# Fitting a nanobody to a nitrate reductase

How can a binder grip a surface of acidic side chains and exposed backbone, groups that water already satisfies well? That is the problem at this site on a nitrate reductase from Hyphomicrobiales, where an acidic loop, a strand and a helix lie together. Every structure and effect on binding described here comes from computation, not experiment.

The target, possibly a single domain of the enzyme: MTKFDNPFAPKFSRLKVKSSEIKGWVRELLSLPDDTPITVAELACRDEGCPDIETVIGVLEPDKPIVKFRLHSTMTEVTKSAVAEATGTKV

The starting nanobody: QVQLVESGGALVQPGGSLRLSCAASGFIVRFSLMRWYRQAPGKEREWVAGISGGKGPTKYEDSVKGRFTISRDDARNTVYLQMNSLKPEDTAVYYCAKTRGVYQGKNPEYWGQGTQVTVSS

Predicted starting complex, target first:
Amino acid sequence: MTKFDNPFAPKFSRLKVKSSEIKGWVRELLSLPDDTPITVAELACRDEGCPDIETVIGVLEPDKPIVKFRLHSTMTEVTKSAVAEATGTKV
Amino acid sequence: QVQLVESGGALVQPGGSLRLSCAASGFIVRFSLMRWYRQAPGKEREWVAGISGGKGPTKYEDSVKGRFTISRDDARNTVYLQMNSLKPEDTAVYYCAKTRGVYQGKNPEYWGQGTQVTVSS
């Protein structure tokens, strides 16, 4: 039995798939080793007058400060081009 | 280099309408939180409206709800503020602002030069 047995799986599965996809884009665009931790989360946008949520990507390279990238959209709306822009790695 | 250039400010009569534009360069507006602020003489700059990335949900300061509309043209990389039913209280310099997307500590906001809106008989 796999993660598909969870009755709430469609929503969590889409977010897990999207999260993994975003992490893959970040790893590729920043040329990160496979073992570099990357986090992706939706957070309430706390900036004054921000209407909704933001997607925050954290990159935890050894011996470096944690770097965070903010995308002012839901996780499902994030594209590879948005990640490239946020990380400064445009093609 | 991030640049924001506001335009469209004018002198209008009460009840009139104006459309402000904020032309952006050096970043993609569709992926950013974009906001309008205003500053009246002798007052602090105050937030007016915001539009988030993606589908572009919006938020408004209470005194402008129903009168002002923030919108975005992704192809032109431009944000707009449509202002209807203008009141003398709306007289101010209007500024477009963008929050920096990368942060290692405290990130500054980017501002345009502003455009003057004057509502007077």

Numbering is sequential along each chain rather than by an antibody scheme. Each mutant is made from, and compared with, the template, meaning the best design so far.

## The target's acidic loop and strand

What happens when L33V and Y103Q are made together? The binder's Leu33, in CDR1, rests against target Asp47, Cys50 and His72. Its Tyr103, in CDR3, lies along target Lys68 and Arg70, with a backbone hydrogen bond to the former. The modelled interface deteriorates sharply. No reliable binding pose emerges, and the two effects cannot be separated.

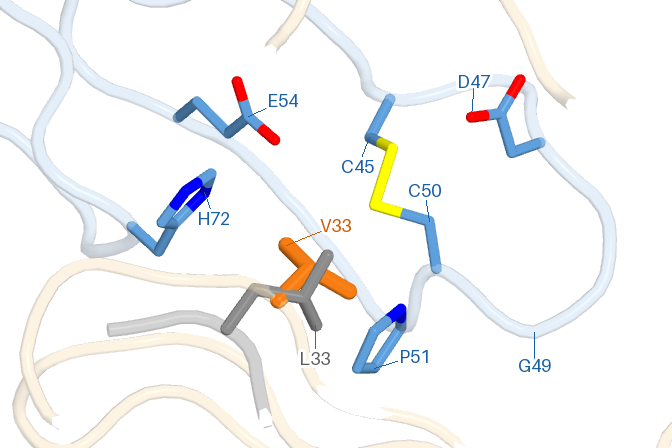
L33V is shown with the old side chain gray, the new one orange and target residues, including Asp47, Cys50 and His72, blue. Throughout, dashed lines are the polar contacts of just the one model drawn; a bond that most other predictions lack is treated as absent in the text.

What does G101N do in CDR3? The binder's Gly101 pairs its backbone with that of target Arg70. This mutant is expected to be a stronger binder and becomes the template. Asn101 keeps the pairing, adds a side-chain hydrogen bond to the same backbone and touches target Ala86, probably anchoring CDR3 more firmly.

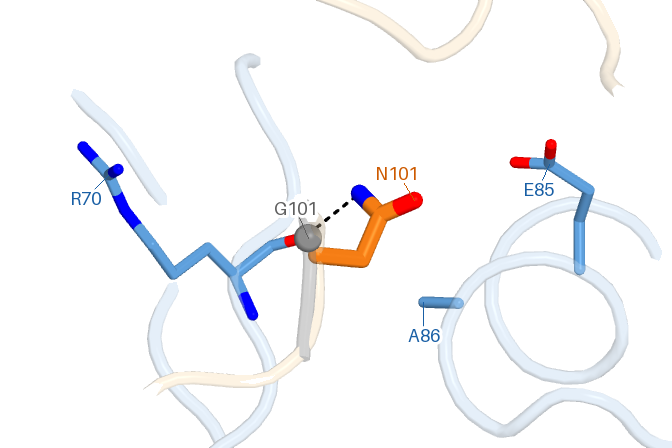
G101N appears beside target Arg70, Glu85 and Ala86.

How does P57S fare alongside Y103I? In the template, Pro57 of CDR2 touches target Asp52, while Tyr103 lies against target Val56, Lys68 and Arg70. Predicted binding hardly changes, so neither mutation is kept. Ser57 touches target Pro51 and hydrogen-bonds to Asp52, and Ile103 preserves the tyrosine's contacts. The binder's Ser52 loses its bond to target His72, which may offset the gain.

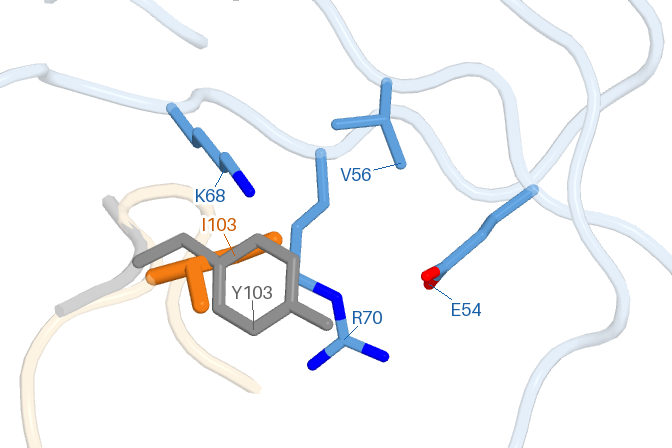
Y103I is drawn with target Val56, Lys68 and Arg70.

And Y103I alone? With only that tyrosine lifted from target Val56, Lys68 and Arg70, the modelled interface is about as good as before, and the template stays. Isoleucine retains these neighbours and the backbone bond, although the binder's Lys55 leaves target Glu77. An aromatic ring seems unnecessary here.

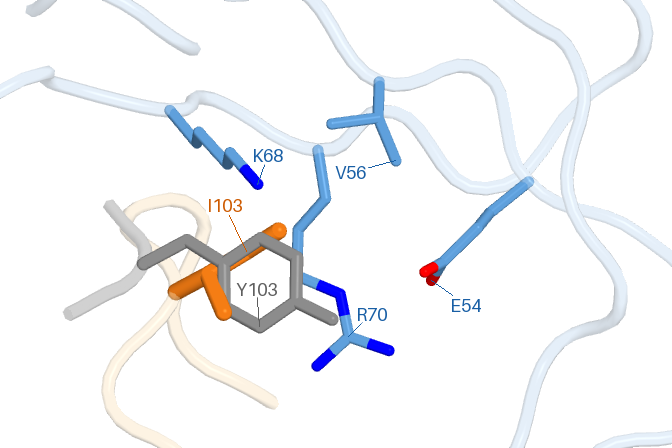
The single mutation Y103I sits among target Glu54, Val56, Lys68 and Arg70.

## CDR1, CDR3 and the target's helix

What comes of F27K with R35Y? The binder's Phe27 only grazes Glu85 on the target's helix, while its Arg35 hydrogen-bonds to the backbone of target Glu48. A weaker binder is expected. Lys27 finds no lasting partner, and Tyr35 keeps the bond. CDR3 gains hydrogen bonds, but binder Phe31 and Trp47 lose contact with target Ser81 and Glu48, respectively. Removing a positive charge beside the acidic loop may contribute.

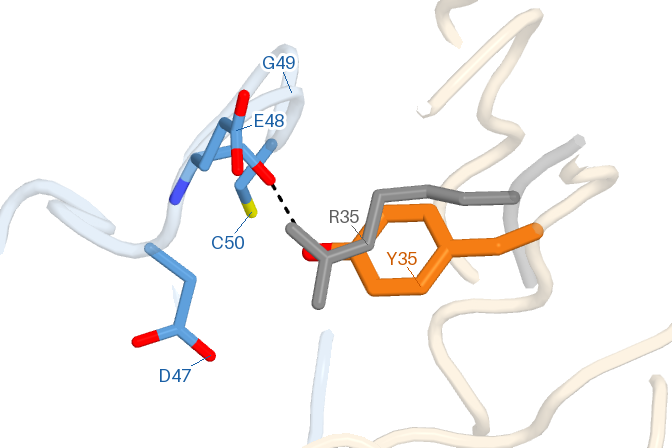
R35Y faces the target loop from Asp47 to Cys50.

How about F31R and V102D, which both introduce charge? The binder's Phe31 covers target Ser81, Ala82 and Glu85, and its Val102 meets target Phe69. The modelled interface deteriorates. Arg31 forms a salt bridge with Glu85 and a hydrogen bond to Ser81, but Asp102 leaves Phe69 and merely brushes target Lys68. Lost nonpolar packing plausibly outweighs the new polar contacts.

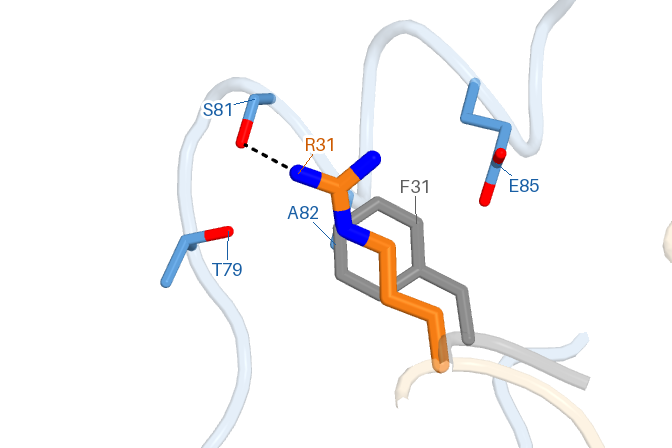
F31R is pictured with target Ser81, Ala82 and Glu85.

What if I28F and V102L enlarge two nonpolar side chains? The binder's Ile28 touches target Glu85 and bonds to it through its own backbone, while Val102 sits against target Phe69. The modelled interface improves, and both mutations enter the template. The new residues keep those contacts. Elsewhere, binder Arg35 gains a salt bridge to target Asp47, and Tyr103 loses target Val56. Fuller packing may help, though neither mutation can be credited alone.

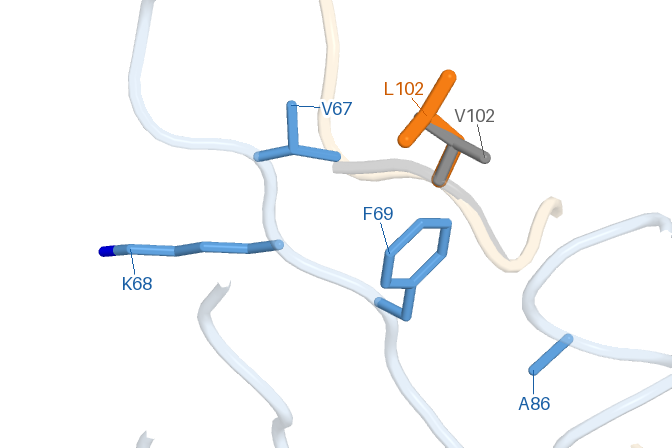
V102L lies near target Val67, Lys68, Phe69 and Ala86.

## Around the target's Cys50, Arg70 and His72

What is the effect of F31V with L33Q? The template's Phe31 contacts target Ser81 and Ala82, and its Leu33 contacts target Cys50 and His72. This mutant is expected to be a much weaker binder. It cannot be placed on the target with confidence, perhaps because one nonpolar side chain shrinks while the other turns polar.

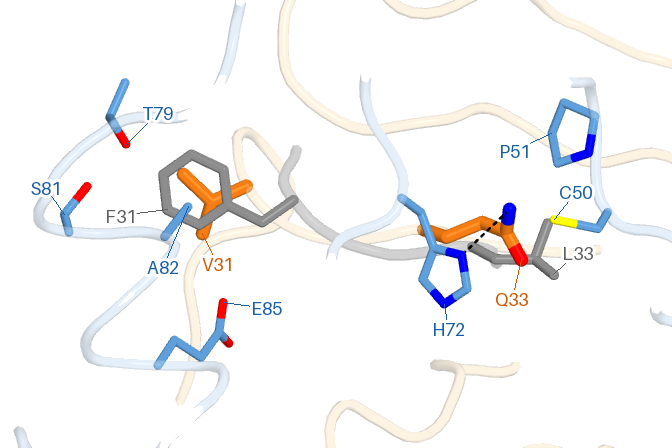
L33Q and F31V are shown with target Cys50, His72, Ser81 and Ala82.

What does L33S do on its own? Only the leucine against target Cys50 and His72 is replaced. Predicted binding falls steeply, and no dependable pose remains. Changing this position is thus enough to upset the model, probably because small, polar serine cannot supply leucine's packing.

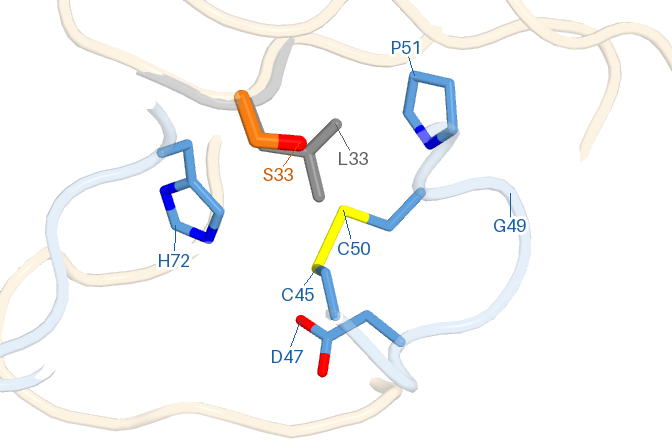
L33S, laid onto the earlier design's pose, appears near target Cys50 and His72.

How does CDR2 respond to S52E and G53Q? The binder's Ser52 touches target Pro51, and both Ser52 and Gly53 hydrogen-bond to the backbone of target His72. The modelled interface deteriorates severely, leaving no trustworthy arrangement. Longer side chains may crowd this close approach, and the glutamate may be repelled by target Asp52.

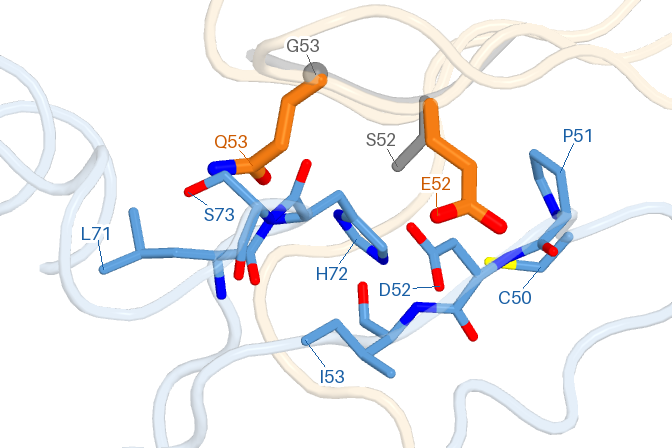
S52E and G53Q, laid onto the earlier design's pose, are drawn with target Pro51, Asp52 and His72.

What follows from pairing L33N with P57H? The binder's Leu33 rests on target Cys50 and His72, and its Pro57 on target Pro51 and Asp52. A far weaker binder is expected, with no convincing pose. Asparagine is near leucine in size, so its polarity may be at fault, although His57 could share the blame.

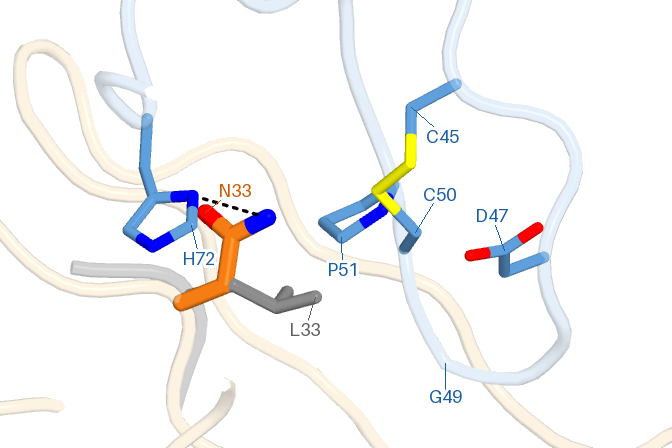
L33N is seen beside target Asp47, Cys50 and His72.

What about R100K in CDR3? The binder's Arg100 makes only glancing contact with target Arg70. Predicted binding is essentially unchanged, and the template keeps arginine. Lysine is just as loosely engaged, suggesting that the choice between these positive side chains matters little.

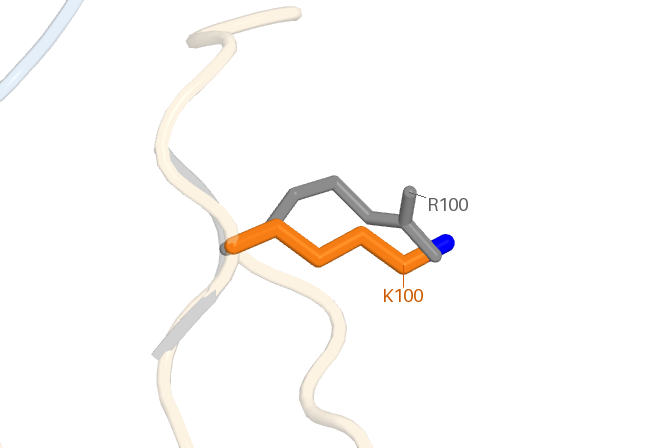
R100K is shown with no target residue close enough to draw.

Where do L33Y and G50Q lead? The binder's Leu33 lies against target Cys50 and His72, while its Gly50 skims target Gly49 and Pro51. The modelled interface deteriorates greatly. No pose is reliable enough to reveal contacts, but added bulk at either position could obstruct the acidic loop.

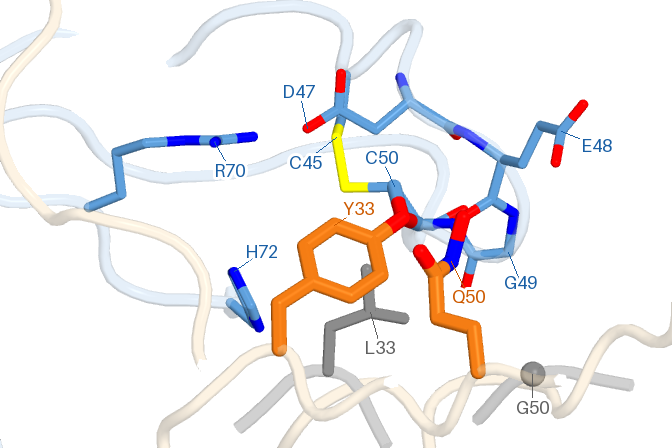
L33Y and G50Q appear with target Asp47, Gly49, Cys50 and His72.

## The target's carboxylates and their neighbours

What does R35P change? The template's Arg35 forms a salt bridge with target Asp47 and bonds to the backbone of Glu48. The mutant is expected to be a weaker binder. Proline makes no steady contact, and gains elsewhere, including a bond from binder Tyr37 to target Glu48, apparently fail to compensate. As with R35Y, the lost charge may matter, and proline may also strain the backbone.

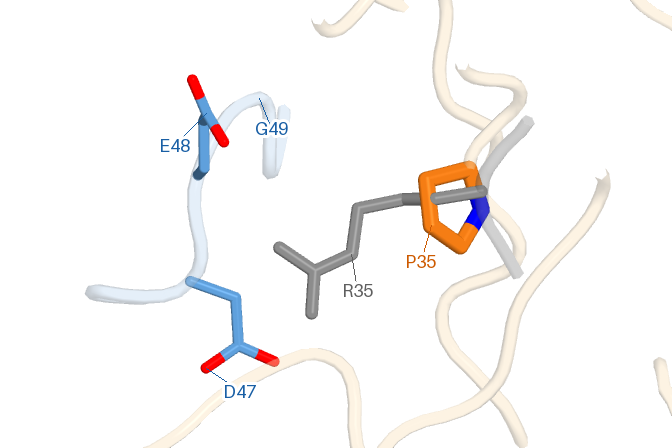
R35P stands opposite target Asp47, Glu48 and Gly49.

How do F28R and P57H fare together? The binder's Phe28 leans on target Glu85 and bonds to it through its backbone, while Pro57 meets target Pro51 and Asp52. The modelled interface deteriorates. Arg28 adds a salt bridge to Glu85 and His57 hydrogen-bonds to Asp52, but binder Ser52 loses its bond to target His72. That bond also disappears without penalty in the P57S and Y103I mutant, so the contacts do not clearly explain this result.

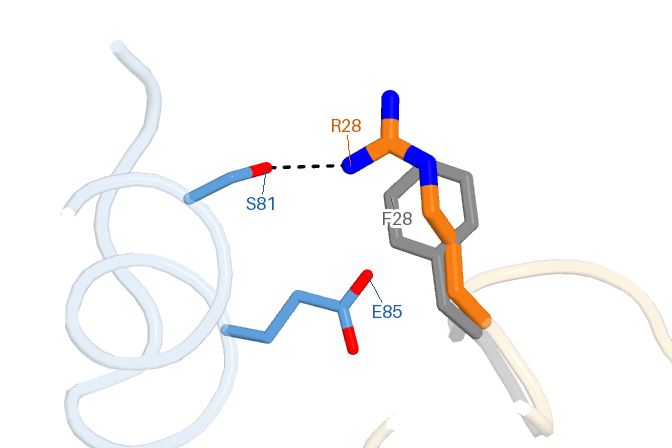
F28R is drawn with target Ser81 and Glu85.

What happens with L33M, which stays nonpolar? The leucine being replaced again touches target Cys50 and His72. Binding is predicted to be much weaker. Methionine reaches both residues, yet binder Arg35 loses its salt bridge to target Asp47, and Ser52 its bond to target His72. Leucine's branched shape may seat the surrounding interface in a way that methionine cannot.

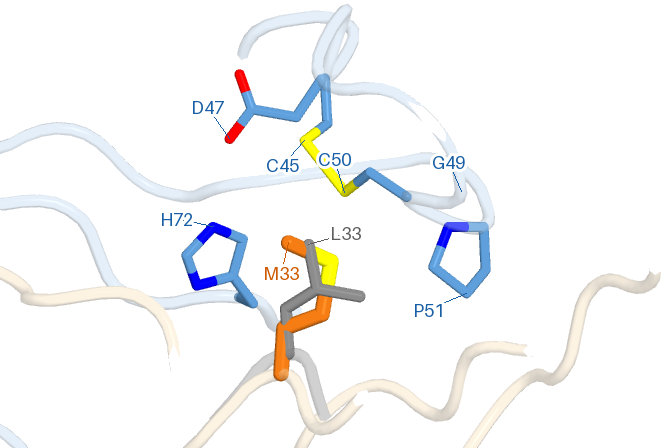
L33M sits near target Asp47, Cys50 and His72.

What results from F28T with S52N? The binder's Phe28 contacts target Glu85, while its Ser52 touches target Pro51 and bonds to the His72 backbone. The modelled interface improves, and both mutations are kept. Thr28 hydrogen-bonds to Glu85 through both backbone and side chain. Asn52 rests against target Pro51 and His72, trading the old bond for bonds to target Asp52 and the Ile53 backbone. Short, neutral hydrogen-bond donors seem to suit these acidic spots, though their separate contributions are unknown.

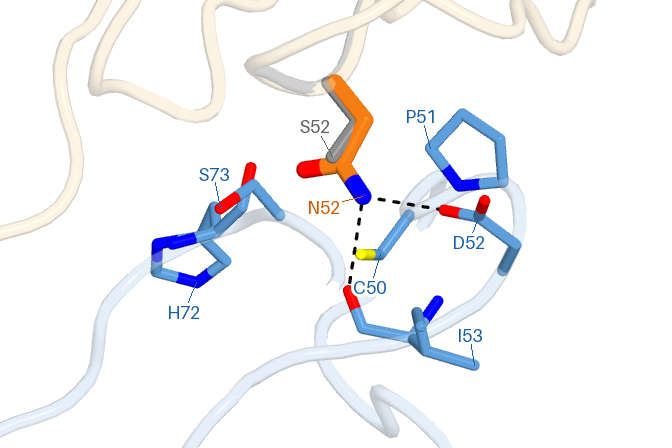
S52N is shown among target Pro51, Asp52, Ile53 and His72.

## The whole interface

The best design carries I28T, S52N, G101N and V102L relative to the start. It is expected to be a far stronger binder, and its interface is modelled with confidence.

Its sequence: QVQLVESGGALVQPGGSLRLSCAASGFTVRFSLMRWYRQAPGKEREWVAGINGGKGPTKYEDSVKGRFTISRDDARNTVYLQMNSLKPEDTAVYYCAKTRNLYQGKNPEYWGQGTQVTVSS

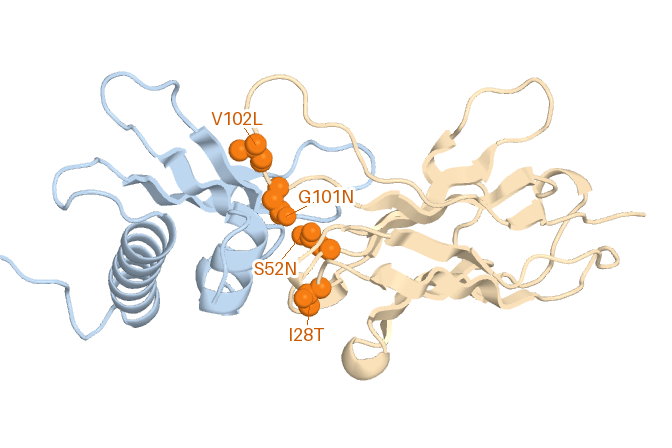
The final complex shows the target in pale blue and the binder in pale orange, with side chains that differ from the start as orange spheres.

What, then, does this target want? The predictions most clearly favor leucine at binder position 33, against target Cys50 and His72. Serine and methionine each do far worse alone, as does every double mutant that replaces it.

Around that leucine, the favored design pairs the backbone of binder Gly53, Asn101 and Tyr103 with that of target His72, Arg70 and Lys68. Asparagine at 101 is the only gain traced to a single mutation, while position 103 accepts tyrosine or isoleucine. Arg35 is preferred beside the acidic loop. On the evidence of paired mutations, the models also favor nonpolar Phe31 on the helix, Leu102 against target Phe69, and neutral Thr28 and Asn52 facing target Glu85 and Asp52.

They argue against long side chains at binder positions 50 and 53 and acidic ones at 52 and 102, though these too appear only in pairs. Nor do they reward simply matching every charge: both mutants that aim a new arginine at target Glu85 form the salt bridge, yet are expected to bind more weakly.